# Substitutions in a nanobody against a response regulator

The target is a response regulator from Micrococcales, possibly a single domain of it: MNTIEGATSPWHVLVVDDDELVLEVASLSLRSVGGFSVETAVDGAHAVEACRVRLPDVVLLDMMMPGMDGAETARAIAQLPGAAGLPIVVLTAKGEAVRDGVGDAPVLAVLEKPFDPMTLPDRLRDVLLRA

The starting nanobody, numbered sequentially rather than by an antibody scheme: QVQLQESGGGLVQPGGSLRLSCAASGFTSSIYVDYWVRQAPEKGLEWVSTISNSDGKTYYKDSVKGRFTVSRDNAKNTLYLQMNSLKPEDAAQYYCARLYLDPEDNRQRVYRGQGTQVTVSS

The predicted pose of the binder on its target:
Amino acid sequence: MNTIEGATSPWHVLVVDDDELVLEVASLSLRSVGGFSVETAVDGAHAVEACRVRLPDVVLLDMMMPGMDGAETARAIAQLPGAAGLPIVVLTAKGEAVRDGVGDAPVLAVLEKPFDPMTLPDRLRDVLLRA
Amino acid sequence: QVQLQESGGGLVQPGGSLRLSCAASGFTSSIYVDYWVRQAPEKGLEWVSTISNSDGKTYYKDSVKGRFTVSRDNAKNTLYLQMNSLKPEDAAQYYCARLYLDPEDNRQRVYRGQGTQVTVSS
Repeated sequence: MNTIEGATSPWHVLVVDDDELVLEVASLSLRSVGGFSVETAVDGAHAVEACRVRLPDVVLLDMMMPGMDGAETARAIAQLPGAAGLPIVVLTAKGEAVRDGVGDAPVLAVLEKPFDPMTLPDRLRDVLLRA
Repeated sequence: QVQLQESGGGLVQPGGSLRLSCAASGFTSSIYVDYWVRQAPEKGLEWVSTISNSDGKTYYKDSVKGRFTVSRDNAKNTLYLQMNSLKPEDAAQYYCARLYLDPEDNRQRVYRGQGTQVTVSS
């Protein structure tokens, strides 16, 4: 995202989770605690479409979703024009990420579920700054 | 079947204290983060505090640090918010919530109670 002189635009995060209350909690956390710009998607198909319309700076993605799971979603997003280096950060249960969750999916980092709403923004920022 | 039930709200004068309780029942996962949020009339939701079940760490909104204390009694399955030195700006509907990992499908889920009203007036 281009920086406007005299102001910086916040990082734009796409949050993907099939639980609408989880999306609400993550959005409130990222916006109000972290100062991120936030967009949400309730499943992988909506996430791919949102990225097709506007590439975010990072995708925060739940690994376990019905239908199109997180790994499938990450692969589909990475195939979009201009998205080859798009940071994808996944949320997984402890242990899950090592076996099935991240396989060959093009993910930048893994964060454990459940996230803490007061610390999630700093954890996401730390991942992005170290990439 | 899962429930969070808040109680302990009421009317208090500035400088007073209240202790909010949040009784949890029906949850099968021990992997969760509990938190308090609040909403004043015509305002959005605002974070107050969190407490993690796994390590017991707590976090507070800056404006309540030193005045509010979140704690949990695992034997009673109850979350508490002790609120001291209350100010008019603390008046809001207070909700407890639990973000937990469902062991059946490894999905995060959120439950939020009905809320309890805190009113601070002179």

Every structure and every change in binding here is predicted, not measured.

## Step 1: Y35R and R107G

What do Y35R and R107G do to affinity for the target? They sharply reduce predicted affinity. In the starting binder, Y35 in CDR1 rests against target V25 and P117, while R107 in CDR3 forms a salt bridge with target D18 and touches M64 and P66. The variant cannot be placed reliably, and either substitution could be responsible. The starting design remains the baseline.

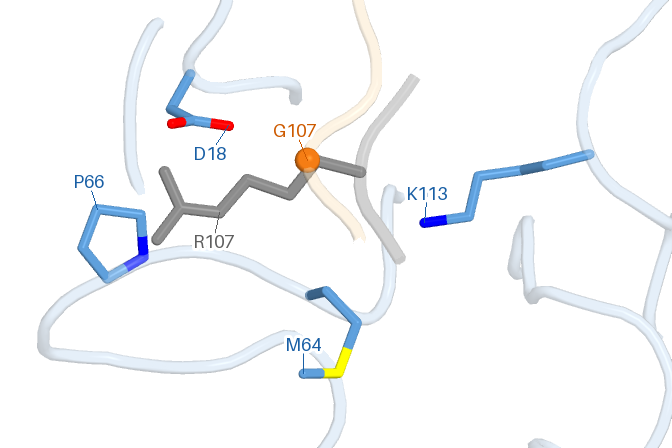
R107G, overlaid on the earlier pose near target D18, M64 and P66, with the old side chain gray, the new one orange and target residues blue. These views use one predicted model apiece and draw its polar contacts as dashes; the text follows the consensus of the predictions, so the two can differ.

## Step 2: I31N, L101V and N106G

How would binding shift with I31N, L101V and N106G? It is predicted to strengthen, and all three enter the baseline. Binder N31 keeps isoleucine's contact with target P114, and V101 reaches target P114 as well as K113. Binder G106 loses target A93 but retains a backbone hydrogen bond to K113, which needs no side chain. This step cannot credit any one substitution.

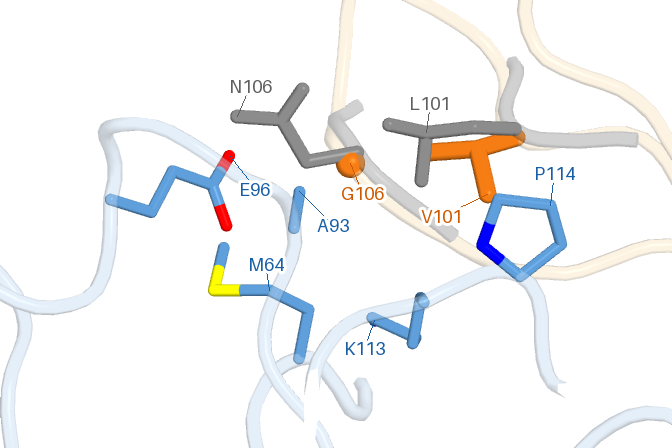
N106G and L101V beside target A93, K113 and P114.

## Step 3: T50F, L99F and R107Y

Should we expect T50F, L99F and R107Y to boost binding? No, expect a steep decline. In the baseline, T50 in CDR2 hydrogen-bonds to target D116 and touches M118, L99 in CDR3 lies against target P114 and F115, and R107 meets target M64. Three new aromatic rings may crowd the interface, but there is no dependable pose to confirm it.

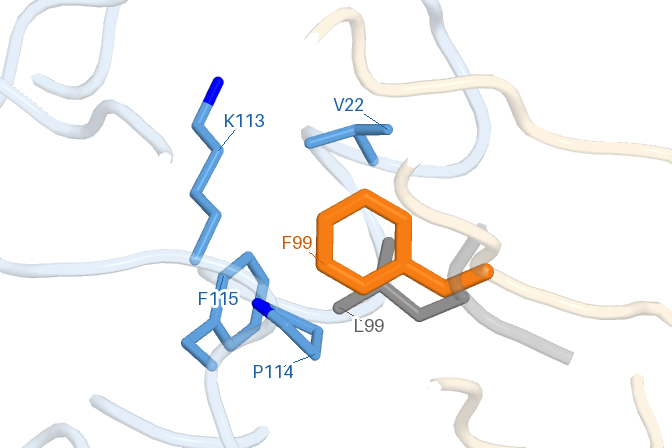
L99F near target K113, P114 and F115.

## Step 4: R107E

Does R107E make the nanobody bind better? No, predicted binding is far worse. Glutamate touches target M64 as arginine does, but brings a negative charge close to target D62, so repulsion is a likely cause. Binder V110 also loses contact with target V25.

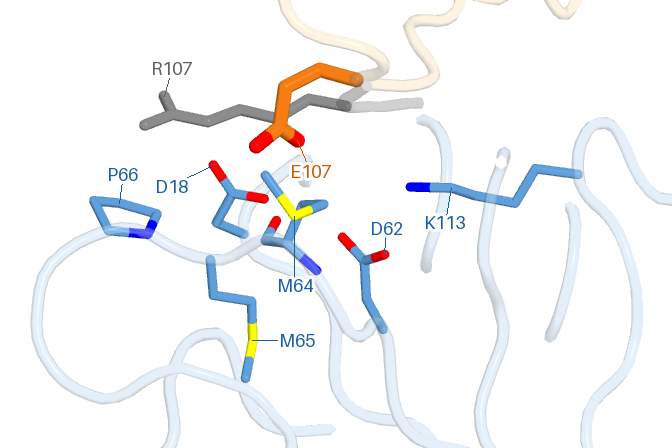
R107E among target D18, D62 and M64.

## Step 5: L99Y and D105N

What happens to affinity with L99Y and D105N? It falls a long way in the prediction. Binder Y99 still meets target P114 and F115, and position 105 only grazes target M64 either way. Elsewhere, binder V33 trades target D116 for P114, T50 loses target M118, and Q108 stops packing against target F115. The larger tyrosine may displace its neighbors, though its effect is not isolated.

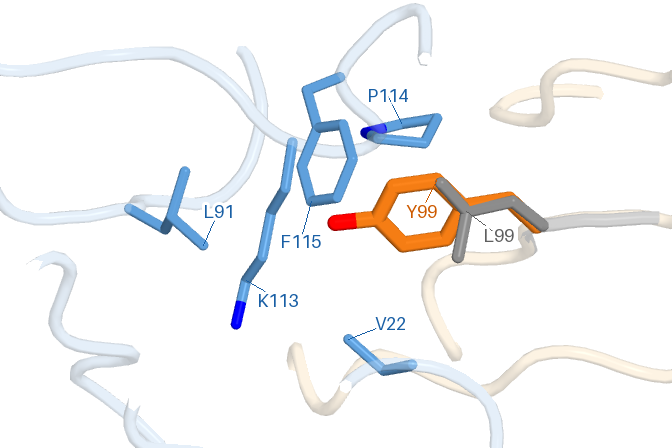
L99Y beside target P114 and F115.

## Step 6: R107T

How would binding shift if the binder took on R107T? It is expected to weaken. Arginine lies against target M64, whereas threonine only brushes M64 and K113. New contacts, including a salt bridge from binder R109 to target D18, apparently cannot replace arginine's reach and charge at this position.

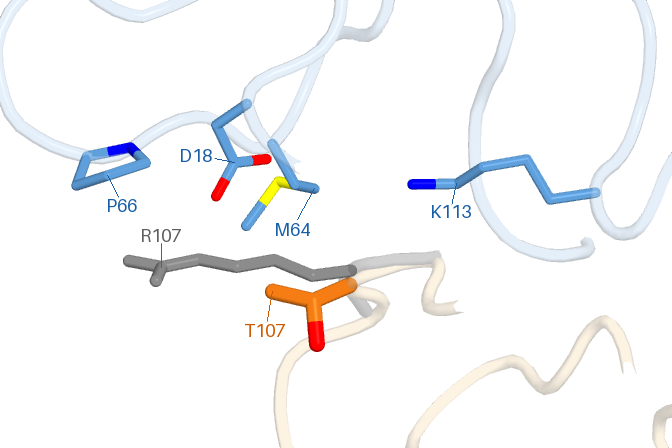
R107T near target D18, M64 and K113.

## Step 7: Y32L, V33W and Y59Q

Is a boost likely from Y32L, V33W and Y59Q? No, expect a decline. Binder W33 keeps target D116 and adds packing and a hydrogen bond to the backbone of P114, which binder position 32 skims before and after. In CDR2, Q59 retains target M118 but loses tyrosine's contacts with D116 and T119. That loss may outweigh the gains, but the three effects cannot be separated.

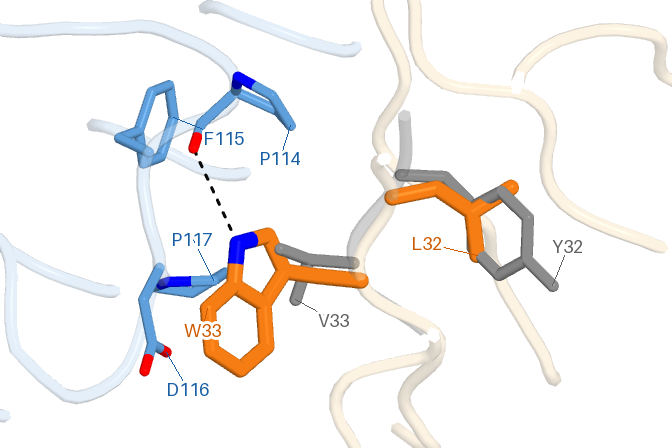
V33W and Y32L beside target P114 and D116.

## Step 8: V110L

Does V110L improve binding? No, modelled binding is worse. Valine in CDR3 fits against the target's helical residues L21, V22 and V25. Leucine gains a backbone hydrogen bond to target D19 but loses V22, and the salt bridge from binder R112 to target E24 disappears. The longer side chain seems to fit this helix less well.

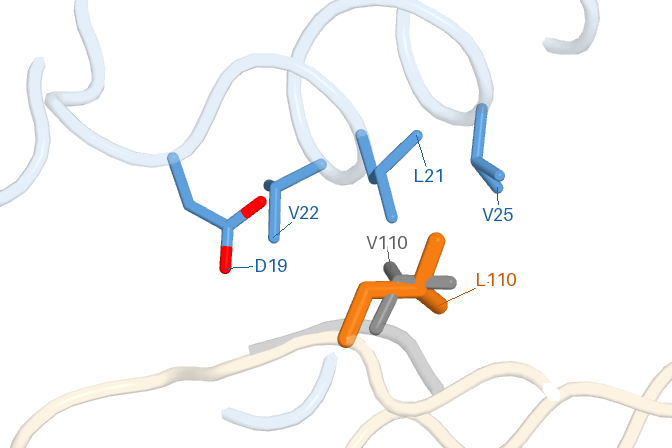
V110L against target D19, L21, V22 and V25.

## Step 9: G106N

What does G106N do to affinity? It raises predicted affinity and joins the baseline. The restored asparagine keeps the backbone hydrogen bond to target K113 and adds contacts with A93 and E96, while binder Q108 picks up target V22. A side chain here probably fills space that glycine leaves empty, which suggests that the gain in step 2 comes from I31N, L101V or both.

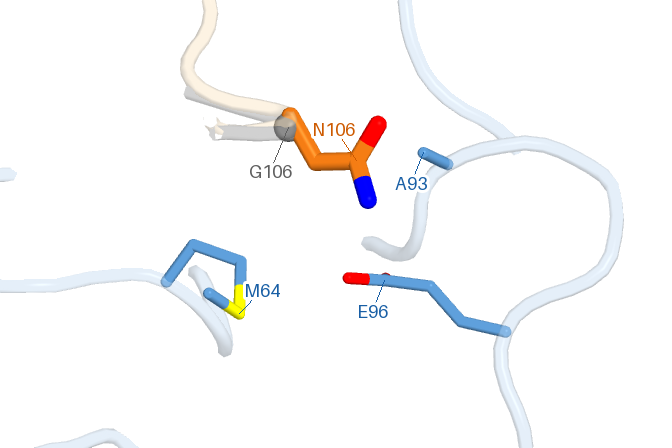
G106N next to target A93 and E96.

## Step 10: Y35M, L99S and V110M

How would binding respond to Y35M, L99S and V110M? It is predicted to weaken greatly. Binder position 35 swaps target V25 for P117, while M110 preserves valine's helix contacts. The small, polar S99 hardly reaches target P114 and F115, and binder Q108 loses a hydrogen bond to target D17. Losing leucine's hydrophobic packing is one plausible contributor.

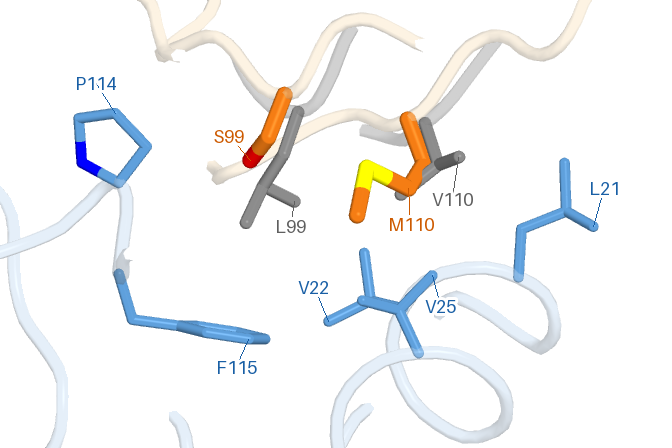
V110M and L99S with target L21, V22, V25, P114 and F115.

## Step 11: V33F and S52R

Should we expect V33F and S52R to boost binding? Yes, a boost is predicted, and both are carried forward. Where valine in CDR1 touches only target D116, phenylalanine spreads across P114, F115, D116 and P117. In CDR2, S52 has no steady partner, but R52 forms a salt bridge with target D116. Broader packing, charge pairing or both may explain the gain, even as binder W47 loses several contacts.

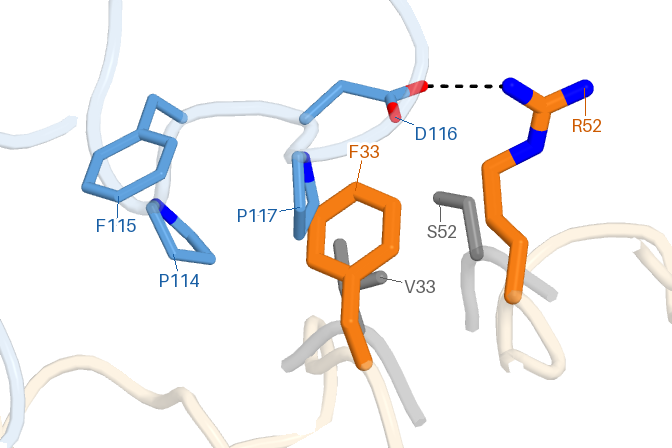
V33F and S52R along the target loop from P114 to P117.

## Step 12: L99V and V101Q

Do L99V and V101Q make for tighter binding? No, computed binding is much weaker, with no reliable pose. Baseline L99 covers target P114, F115 and P117, and V101 sits against target K113 and P114. Shortening one side chain and making the other polar could undo this hydrophobic packing.

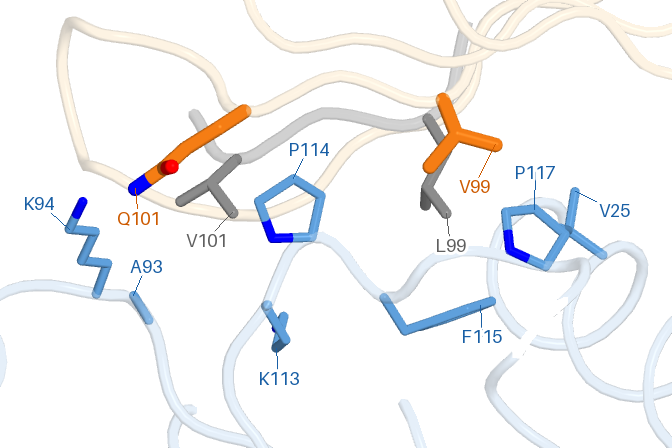
L99V and V101Q near target K113, P114, F115 and P117.

## Step 13: Y59V, N106W and Q108Y

What do Y59V, N106W and Q108Y do to affinity? They cut predicted affinity severely. In the baseline, Y59 touches target M118 and N106 touches target A93. Binder Q108, in CDR3, nestles among target V22, K113 and F115, hydrogen-bonding to D17 and the F115 backbone. All these contacts are at risk, but the variant's placement is too uncertain to show which fail.

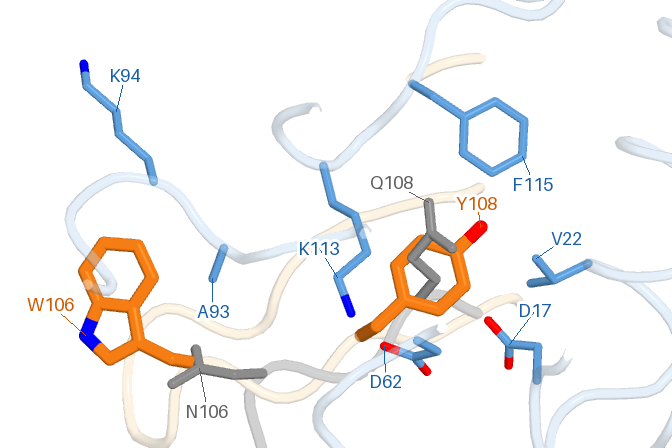
Q108Y and N106W with target D17, A93, K113 and F115.

## Step 14: V110W

How would binding shift with V110W? It is expected to weaken sharply. Tryptophan keeps target L21 and trades valine's contacts with D19 and V22 for E24, V25 and L28, including a hydrogen bond to E24. The whole binder moves: F33 loses target P114 and F115, and Y35 loses target V25. Making room for the large ring probably costs the fit elsewhere.

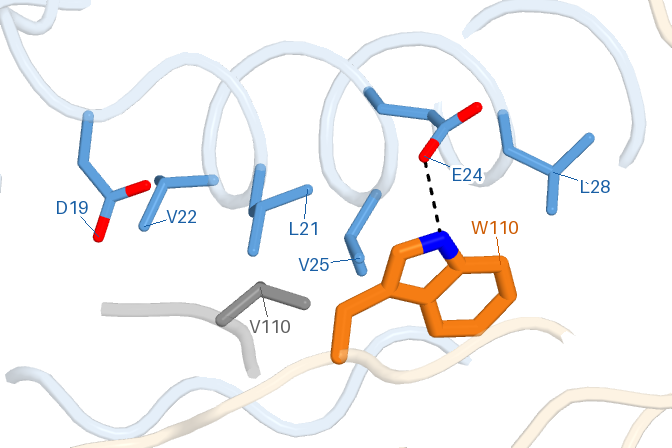
V110W against target L21, E24, V25 and L28.

## Step 15: Y35W

Is Y35W likely to strengthen binding? No, expect a large decline. Tryptophan keeps tyrosine's contact with target V25 and adds P117, so the local contacts do not explain the result. The cost may lie in the binder's framework, where L45 loses its contact with target E24 and R112 loses its salt bridge to the same residue.

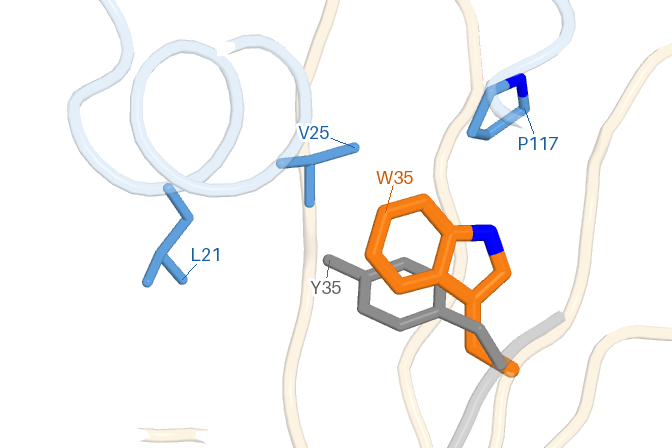
Y35W beside target L21, V25 and P117.

## Step 16: Q108Y

Does Q108Y alone make the nanobody bind better? No, predicted binding is far worse, and no trustworthy pose emerges. Glutamine's slim amide hydrogen-bonds to both target D17 and the F115 backbone, a geometry that a rigid tyrosine ring probably cannot match. Even without its two companions from step 13, this substitution is very costly.

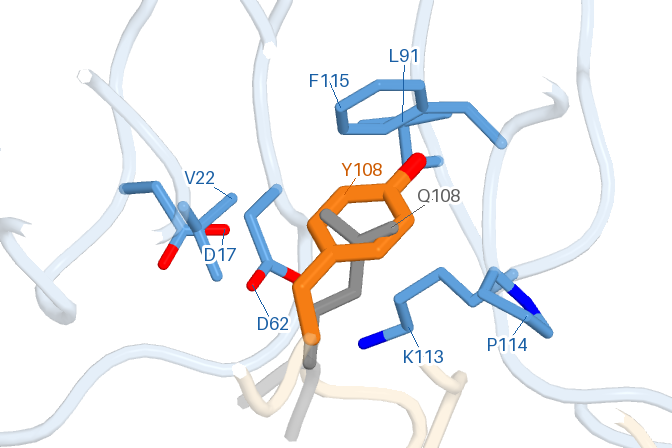
Q108Y, overlaid on the earlier pose among target D17, V22, K113 and F115.

## Step 17: Q108F

What does Q108F do to affinity? It greatly reduces computed affinity, again leaving the pose unresolved. Phenylalanine's side chain cannot make either of glutamine's hydrogen bonds. With or without a hydroxyl, a ring seems ill suited to the space beside target D17.

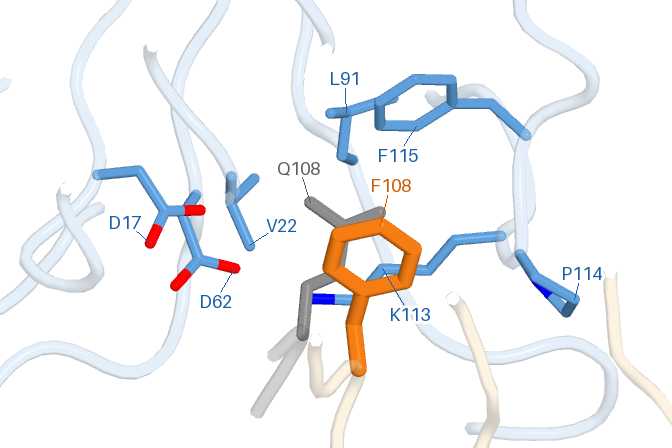
Q108F among target D17, V22, K113 and F115.

## Step 18: F33R and Y100L

How would binding change with F33R and Y100L? It is predicted to drop steeply. Binder R33 keeps target D116 and hydrogen-bonds to the backbone of P114 and F115, but gives up phenylalanine's broad packing. Binder position 100 loses only a faint contact with target P114. The missing ring at 33 looks the likelier cause, though the pair is tested together.

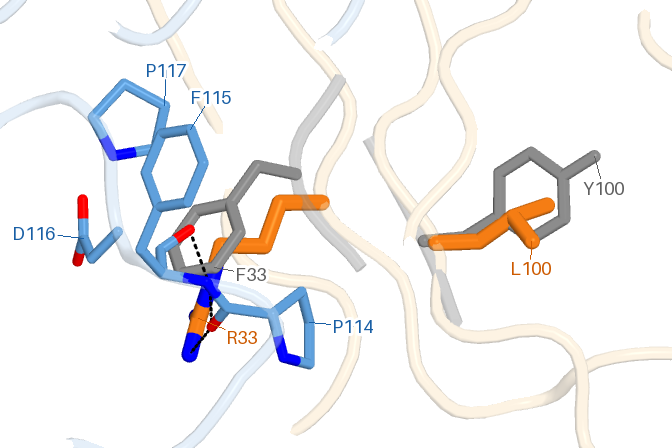
F33R and Y100L along target P114, F115, D116 and P117.

## The best design

The baseline from step 11 ranks highest, with predicted binding far better than that of the starting nanobody. It carries I31N, V33F, S52R and L101V.

Its sequence: QVQLQESGGGLVQPGGSLRLSCAASGFTSSNYFDYWVRQAPEKGLEWVSTIRNSDGKTYYKDSVKGRFTVSRDNAKNTLYLQMNSLKPEDAAQYYCARLYVDPEDNRQRVYRGQGTQVTVSS

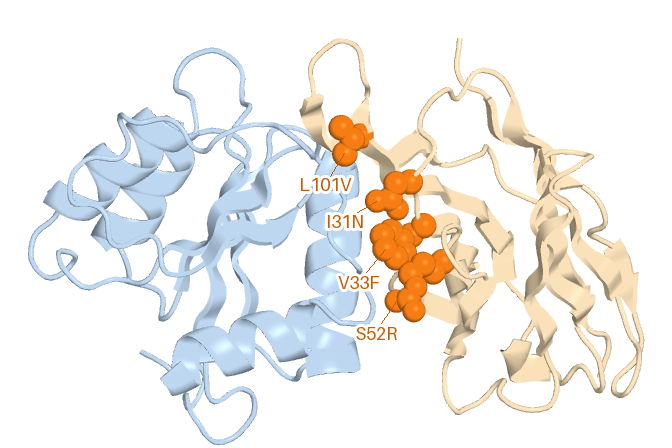
The final complex, with the target pale blue, the binder pale orange and the side chains that differ from the start as orange spheres.

## What this target wants from a binder

The predictions favor hydrophobic cover for the target loop from K113 to M118. The binder supplies it with an aromatic ring at 33, leucine at 99 and valine at 101, while W47, T50 and Y59 gather around target M118. Against the target helix, tyrosine at binder position 35 and a compact valine at 110 fare best.

They also favor well-placed polar groups: glutamine at 108 to link target D17 and the F115 backbone, and asparagine over glycine at 106. Binder arginines at 52, 107 and 112 pair with target D116, D18 and E24, respectively.

The single substitutions argue against an acidic or short side chain at 107, a ring at 108, extra bulk at 110 and tryptophan at 35. Every replacement of binder L99 also fares badly, though always alongside other changes. Be wary of a larger side chain that gains contacts of its own while costing its neighbors theirs.